# A minibinder for a bacterial copper chaperone

The target is a copper chaperone from Bacteroidota, or possibly one domain of it.

Target sequence: MIAIFKTSVINSEQAENIKPYLDQLHTIIAWNFDLEDCDNILRIESTTNVSVSVISILEEYGFLCEEIY

Starting binder sequence: GSEEEYQLKVKYPNIEEAYEKVRKIVMRFYLGFKELGVADKAIFRPYDPEAEYQIGEVYFYREIRKFVNYLKKKLEKVVEGVEVEVELLN

Backbone model:
């Protein structure tokens, strides 16, 4: 399954700070950021629905995170 | 099916200045999914000033219809009358 999130992550340093916590979600197959997109997009492919966990991780670090439908 | 492929088609009016803007938006969308390993290919014909409409086609290995409205909203910022649709092939 694929999920996309609008975030307030704006640079590679911030994304690298989040990386270890996303990597701990073992049902994530792959993820990436598009930080040049005006919505600072996070894309995730996973075997389960990880949206609640992903939102919680970003919000804990002070970033906005909203799933796009 | 074991070889499901989804075609995303973008159709938009033949407005010369819109061609590169639409192509860039659709290609960035495609490349993000290609990096994840879920997109196959993108086909954009060269700009044809005699065509009634311009068409771009992107192919995915996963269902992506839930993202059609998001992509359409981005495209509507650069061209009016854009249509985005997804079809399961086979």
């Amino acid at each position: 399954m694929i999920a996309i999130f609008k975030t307030s992550v704006i640079n590679s340093e911030q994304a690298e700070n989040i990386k270890p916590y996303l990597d701990q979600l073992h049902t994530i197959i792959a993820w990436n950021f598009d930080l040049e997109d005006c919505d600072n997009i996070l894309r995730i492919e996973s075997t389960t629905n990880v949206s609640v966990s992903v939102i919680s991780i970003l919000e804990e670090y002070g970033f906005l995170c909203e799933e796009i439908y | 099916g074991s070889e499901e492929e989804y075609q995303l088609k973008v159709k938009y009016p033949n407005i010369e200045e819109a061609y590169e803007k639409v192509r860039k938006i659709v290609m960035r969308f495609y490349l993000g999914f290609k990096e994840l390993g879920v997109a196959d290919k993108a086909i954009f014909r060269p700009y044809d000033p005699e065509a009634e409409y311009q068409i771009g086609e992107v192919y995915f290995y996963r269902e992506i219809r839930k993202f059609v409205n998001y992509l359409k909203k981005k495209l509507e910022k650069v061209v009016e009358g854009v249509e985005v649709e997804v079809e399961l092939l086979n």

Every structure and binding effect described here is predicted by computer rather than measured.

## The binder's helices and an outlying loop

Q: Is the binder predicted to bind the target better with Lys66Pro?

A: Yes, better. Lys66, early in the binder's second helix, forms a hydrogen bond to the backbone of target Ile2. Proline gives this up and only grazes target Tyr69, while binder Phe67 gains contact with target Ala3. Proline restricts the backbone and is often tolerated at the start of a helix, so it may help position its neighbour. The replacement is kept in the working design, the best so far and the basis for each comparison.

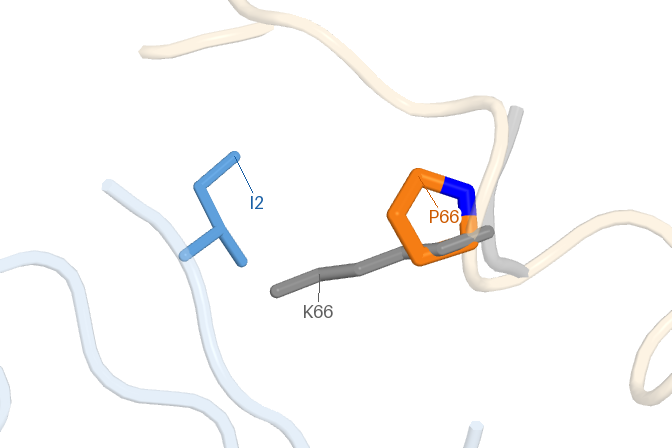
Lys66Pro is shown near target Ile2, with the old side chain in gray, the new one in orange and the target residue in blue. The close-ups each come from a single predicted structure, whose polar contacts are dashed; the description keeps to bonds found in a majority of the models.

Q: Is the interaction with the target likely to be reinforced by Ile15Ser?

A: No, it is likely undermined. Position 15 lies in a binder loop, and neither residue makes lasting contact with the target, so the contacts do not explain the result. The larger, nonpolar isoleucine may support the binder's own fold. Ile15 stays.

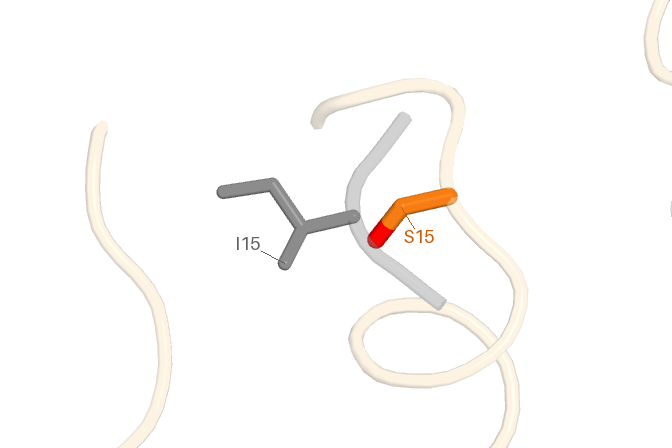
Ile15Ser is shown with no target residue close enough to draw.

Q: Is Phe33Glu predicted to be affinity-enhancing, affinity-reducing or affinity-neutral?

A: Strongly affinity-reducing, by prediction. Phe33, on the binder's first helix, rests against target Ile2, Ile4 and Arg43. With glutamate, the binder cannot be placed on the target with confidence. Although an acid could in principle pair with that arginine, burying a charge against the isoleucines probably costs too much. The working design keeps Phe33.

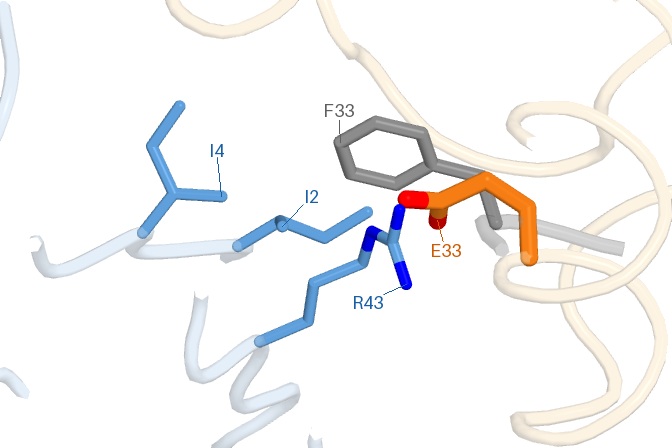
Phe33Glu is shown with target Ile2, Ile4 and Arg43.

## The loop before the binder's second helix

Q: Should the binder bind the target better with Glu63Asp?

A: No, it is predicted to bind worse. Binder Glu63 brushes target Ile2, whereas aspartate, with the same charge but one carbon fewer, makes no consistent contact. Elsewhere, binder Tyr70 loses contact with target Ile4, and binder Lys74 loses its salt bridge to target Asp39. Shortening this loop residue may shift how the following helix sits. Glu63 is retained.

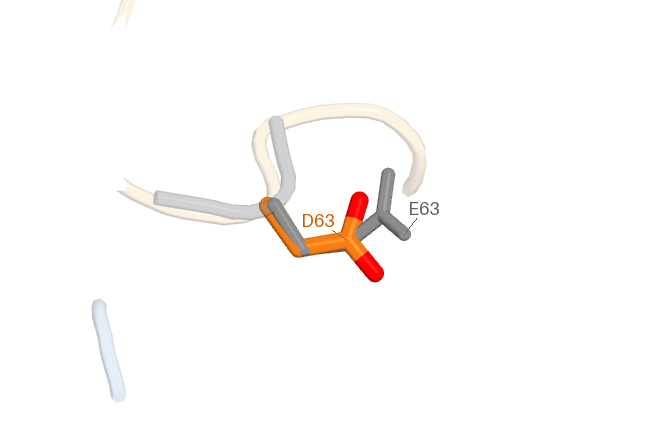
Glu63Asp is shown without target residues, as none is near enough to draw.

Q: Is Arg62His likely to reinforce the interaction?

A: No, it likely undermines it. Binder Arg62 lies against target Ile2 and forms a salt bridge with target Glu45. Histidine keeps the Ile2 contact and adds target Met1, but loses the bridge, as might be expected of a shorter, mostly uncharged side chain. Binder Phe33 and Leu36 also lose contact with target Arg43, and Leu36 with target Glu45. The charge pair may steady this whole patch, and Arg62 stays.

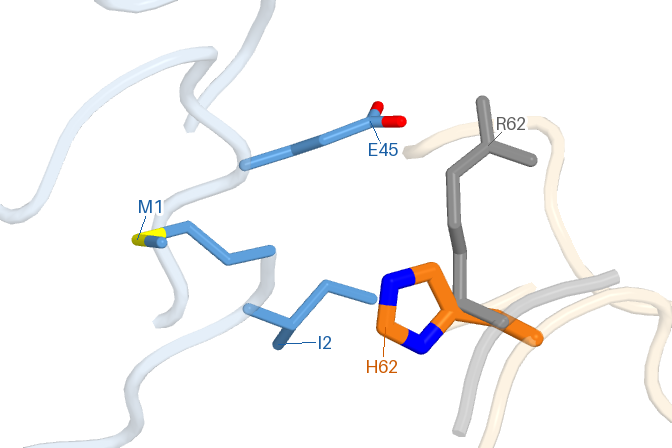
Arg62His is shown with target Met1, Ile2 and Glu45.

Q: Is Arg62Tyr expected to enhance affinity, reduce it or leave it alone?

A: It is expected to reduce it. Tyrosine touches target Met1 and Ile2 and hydrogen-bonds to the Ile2 backbone, but offers no salt bridge to target Glu45. Binder Leu36 trades target Arg43 for Ile2, binder Val38 loses target Glu45, and binder Phe67 loses target Ala3. As with histidine, a ring's added contacts seem a poor substitute for a long, positive side chain. The working design is unchanged.

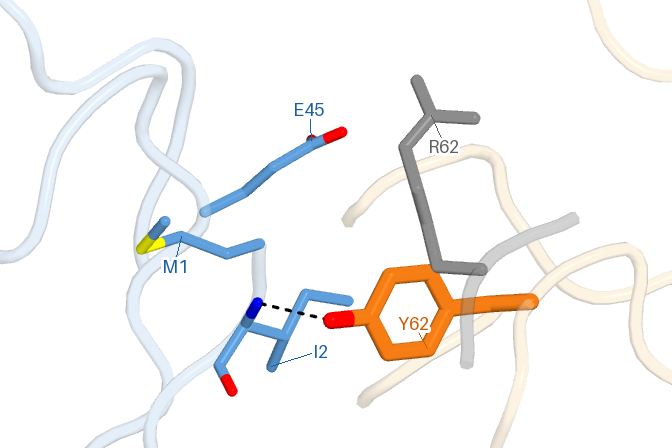
Arg62Tyr is shown beside target Met1, Ile2 and Glu45.

## Around the target's Asn32, Tyr69 and Asp34

Q: Does the modelled binder bind better with Glu35Asp?

A: No, predicted binding is about the same. Glu35, on the binder's first helix, both leans against target Asn32 and hydrogen-bonds to it. Aspartate loses the packing but keeps the bond, which suggests that the polar link matters more than side-chain length. With no clear gain, Glu35 remains.

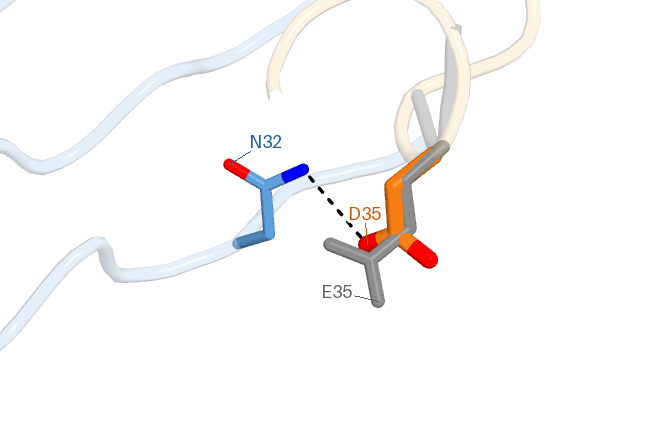
Glu35Asp is shown with target Asn32.

Q: Is the interaction likely to be strengthened by Pro66Ala?

A: No, it is likely weakened. Alanine, like proline, only skims target Tyr69. Binder Leu36 gains contact with target Asn32 and loses it with target Glu45. Since the direct contact at position 66 is unchanged, proline's advantage plausibly comes from its constraint on the backbone. Pro66 is kept.

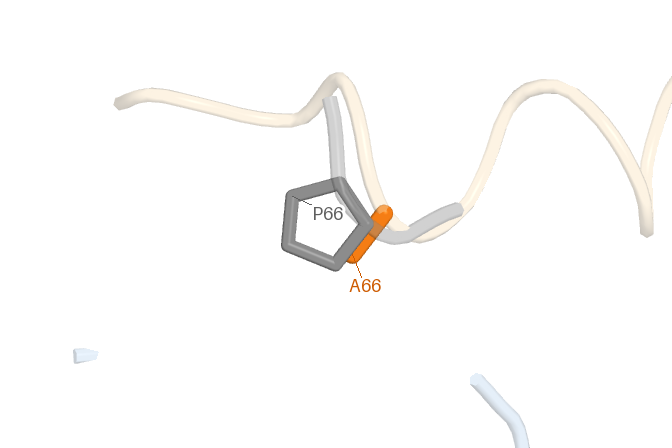
Pro66Ala is shown with no target residue within drawing range.

Q: How is Glu35Gly categorised by the prediction: affinity-enhancing, affinity-reducing or affinity-neutral?

A: It is computed to be affinity-reducing. Glycine loses the hydrogen bond to target Asn32 and hardly reaches that residue. Binder Leu36 also loses target Glu45, although binder Tyr70 gains a hydrogen bond to target Asp37. Set beside aspartate, this suggests that the bond to Asn32 is useful, though glycine may also loosen the helix. Glu35 stays.

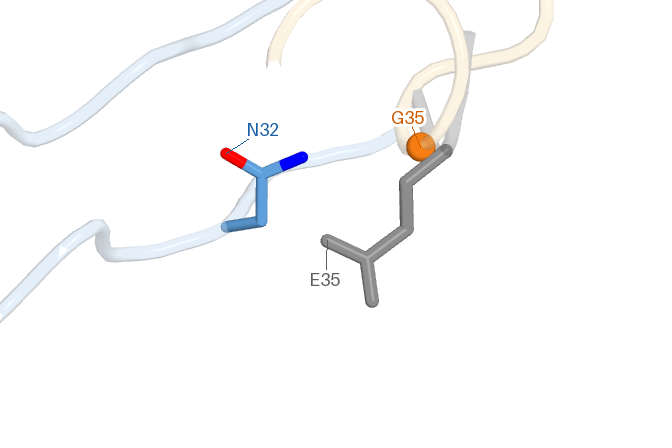
Glu35Gly is shown next to target Asn32.

Q: Is binding expected to be better with Arg28Tyr?

A: No, it is expected to be worse. Arg28, on the binder's first helix, forms a salt bridge with target Asp34, while tyrosine makes only glancing contact with target Arg43. Binder Tyr70 gains a hydrogen bond to target Asp37, but binder Lys74 loses its bridge to target Asp39. This acidic stretch of the target probably suits a positive charge better than a neutral ring. Arg28 is retained.

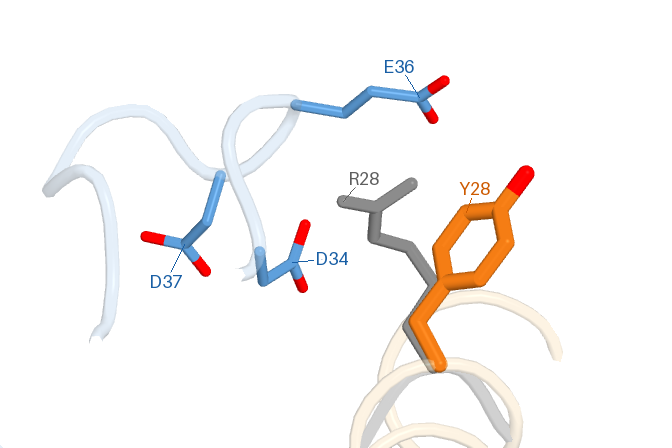
Arg28Tyr is shown with target Asp34, Glu36 and Asp37.

## The target's strands and C-terminal end

Q: Is the interaction with the target likely to be reinforced by Tyr70Met?

A: No, it is likely undermined. Tyr70, on the binder's second helix, sits against target Ile4, Ile41 and Ile68. Methionine still reaches Ile4 and Ile68 but loses Ile41. It is suitably nonpolar, yet a thin, flexible chain probably covers these isoleucines less well than a broad ring. The working design keeps Tyr70.

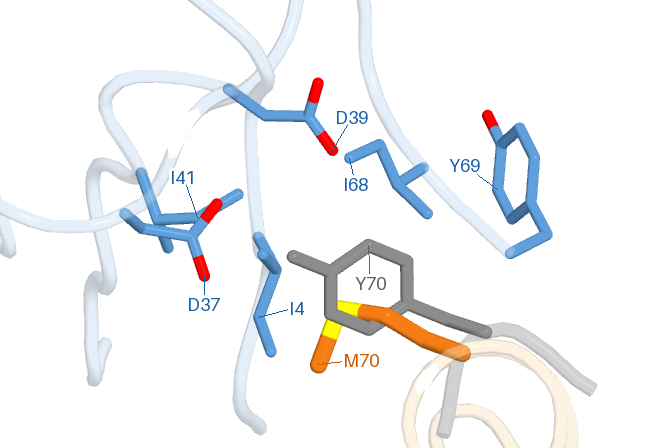
Tyr70Met is shown among target Ile4, Asp37, Asp39, Ile41, Ile68 and Tyr69.

Q: Does Phe67Trp raise predicted affinity, lower it or leave it as is?

A: It lowers predicted affinity. Phe67, on the binder's second helix, covers target Ile2, Ala3 and Ile4. Tryptophan loses Ala3 but extends to target Ile68 and Tyr69, hydrogen-bonding to the Ile68 backbone. Meanwhile binder Tyr70 loses target Ile4, so the larger ring may gain its reach by crowding a neighbour. Phe67 stays.

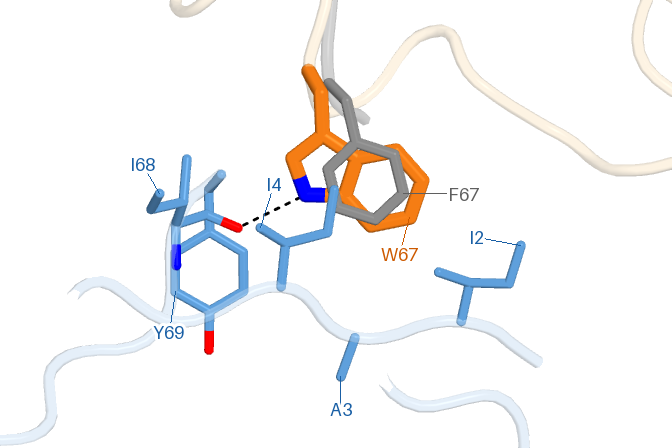
Phe67Trp is shown with target Ile2, Ala3, Ile4, Ile68 and Tyr69.

Q: Is a design with Leu36Tyr predicted to bind better?

A: No, it is predicted to bind far worse. Leu36, on the binder's first helix, nestles among target Ala30, Trp31, Arg43 and Glu45. With tyrosine, no reliable arrangement of the complex emerges, so there are no new contacts to compare. A likely reason is that the long, rigid ring cannot fit where leucine does. The replacement is dropped.

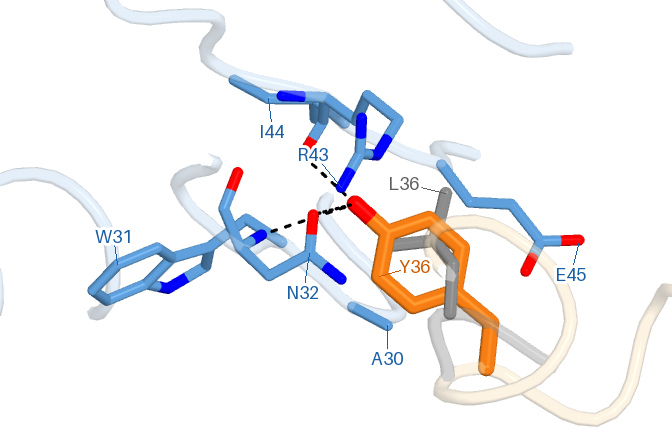
Leu36Tyr is shown with target Ala30, Trp31, Asn32, Arg43, Ile44 and Glu45.

Q: Is Pro66Met likely to strengthen the interaction?

A: No, it likely weakens it. Methionine makes the same faint contact with target Tyr69 as proline, so the contacts offer no explanation. Lysine, alanine and methionine all trail proline here despite their different sizes and chemistry, which again points to backbone shape. Pro66 remains.

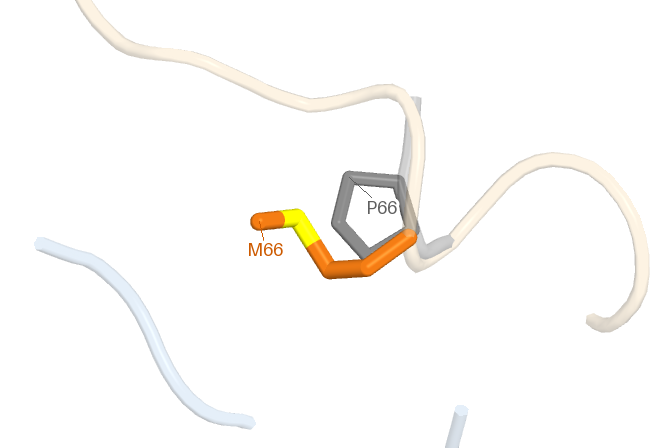
Pro66Met is shown with no target residue near enough to include.

Q: Is Phe29Trp predicted to be affinity-enhancing, affinity-reducing or affinity-neutral?

A: Strongly affinity-enhancing, by prediction. Phe29, on the binder's first helix, has no persistent target contact, and tryptophan only just reaches target Ile4. Its neighbours adjust: binder Leu36 exchanges target Glu45 for Asn32, binder Phe67 exchanges target Ala3 for Ile68, and binder Phe33 loses target Ile2. These shifts do not readily explain so large a gain. The bigger ring may fill space beside the interface and seat the helices better. Trp29 joins Pro66 in the working design.

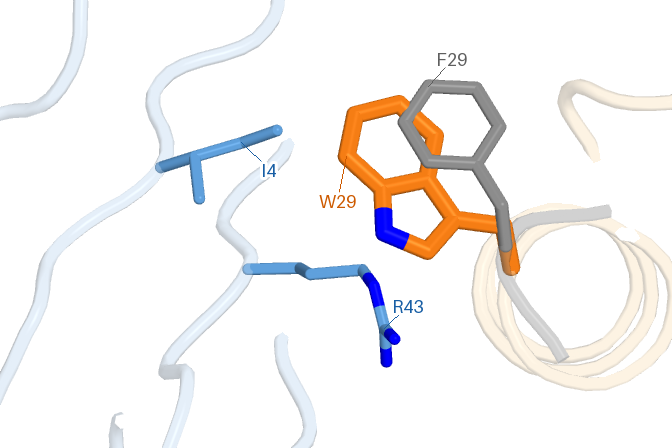
Phe29Trp is shown with target Ile4 and Arg43.

## The target's acidic loop and nearby isoleucines

Q: Should the binder bind the target better with Tyr70Asn?

A: No, predicted binding is far worse. In the working design, binder Tyr70 now hydrogen-bonds to target Asp39 and lies against target Ile41 and Ile68. Asparagine touches target Ile4 and Ile68 but loses Asp39 and Ile41. Binder Phe67 also loses Ile68, while binder Phe33 regains target Ile2. A short polar group seems unable either to cover the isoleucines well or to reach the acid. Tyr70 stays.

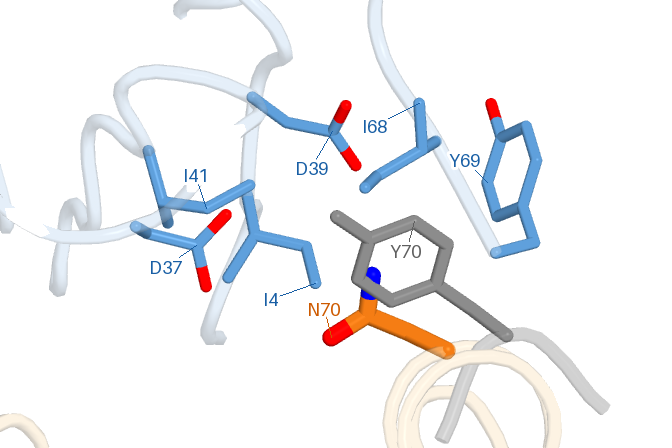
Tyr70Asn is shown with target Ile4, Asp37, Asp39, Ile41, Ile68 and Tyr69.

Q: Is the interaction likely to be reinforced by Tyr70Lys?

A: No, it is likely undermined severely. Lysine forms salt bridges with target Asp37 and Asp39 and still touches target Ile41. However, both it and binder Phe67 lack contact with target Ile68. Binder Glu35 and Leu36 lose their links to target Asn32, though Leu36 gains target Ile44. Together with methionine and asparagine, this suggests that the site favors an aromatic ring, which charge pairing cannot replace. Tyr70 is retained.

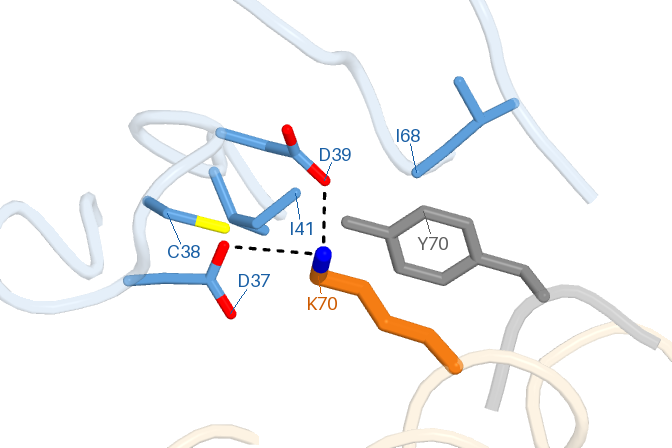
Tyr70Lys is shown with target Asp37, Cys38, Asp39, Ile41 and Ile68.

Q: With binder Trp29 in place, is Phe33Glu expected to enhance affinity, reduce it or have no effect?

A: It is expected to reduce it greatly, as before. Binder Phe33 now rests on target Ile4 and Arg43, and glutamate again leaves the binder without a trustworthy placement. The nearby tryptophan apparently does not remove the need for a nonpolar side chain here. Phe33 stays.

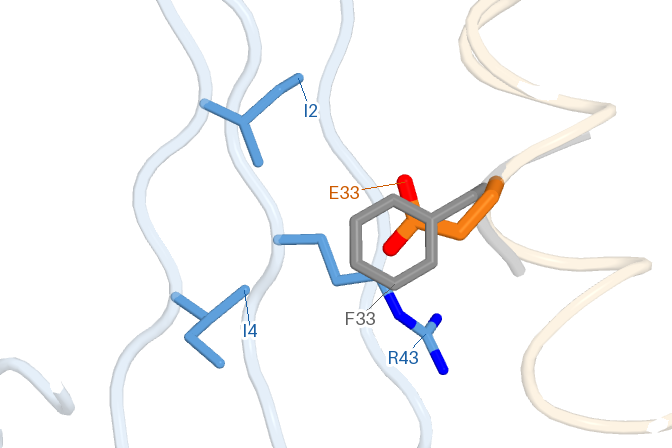
Phe33Glu is shown beside target Ile2, Ile4 and Arg43.

Q: Is the binder predicted to bind better with Arg28Pro?

A: No, worse. Binder Arg28 now forms salt bridges with target Asp34 and Glu36 and also lies along Glu36. Proline makes no sustained target contact, although binder Phe33 regains target Ile2. As with tyrosine, the lost positive charge is a probable cause, and proline may also distort the first helix. The working design keeps Arg28.

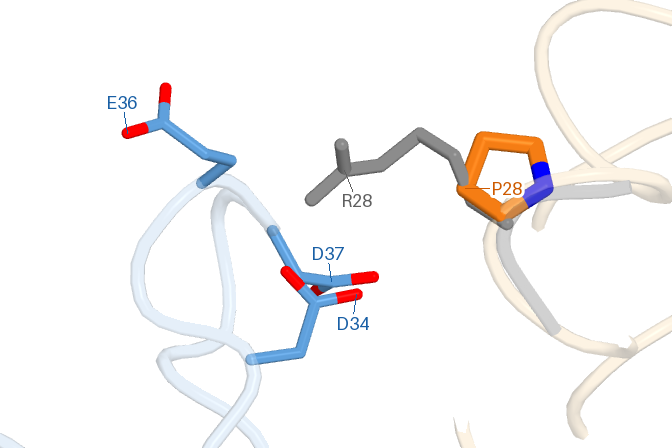
Arg28Pro is shown with target Asp34, Glu36 and Asp37.

## The whole interface

The best design overall carries Phe29Trp/Lys66Pro. It is predicted to bind far better than the starting binder, and its interface is modelled with confidence.

Final binder sequence: GSEEEYQLKVKYPNIEEAYEKVRKIVMRWYLGFKELGVADKAIFRPYDPEAEYQIGEVYFYREIRPFVNYLKKKLEKVVEGVEVEVELLN

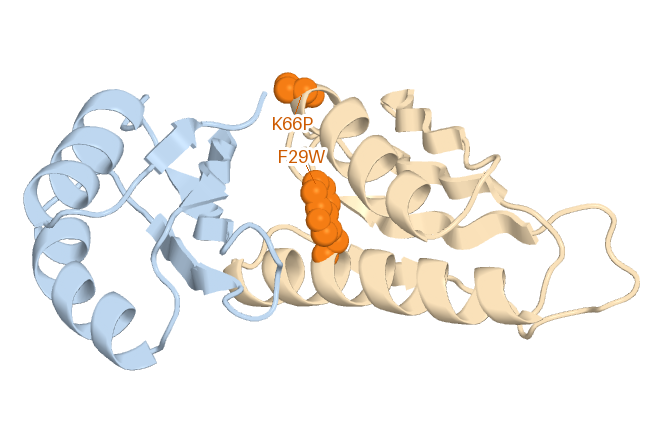
The final complex is shown with the target in pale blue, the binder in pale orange and the Phe29Trp/Lys66Pro side chains as orange spheres.

The predictions favor a nonpolar centre of well-fitted side chains. Binder Phe33, Phe67 and Tyr70 together lay aromatic rings over target Ile2, Ile4, Ile41 and Ile68, while the smaller binder Leu36 fits beside target Ala30, Trp31, Asn32 and Arg43. They also favor tryptophan at binder position 29 and proline at 66, which scarcely touch the target and probably act by shaping the binder.

Around that centre, the predictions favor long, positive side chains facing the target's acids: binder Arg28 for target Asp34 and Glu36, and binder Arg62 for target Glu45. Binder Lys74 similarly pairs with target Asp37 and Asp39, though no replacement tests it. Binder position 35 does equally well with glutamate or aspartate bonding to target Asn32, and the binder's loops fare better keeping Ile15 and Glu63.

The changes most worth avoiding, by prediction, are an acid at binder position 33, a bulky ring at 36, and a short polar or positively charged residue at 70. Enlarging the ring at 67 or giving up either arginine carries a smaller predicted cost, even when the replacement brings new contacts.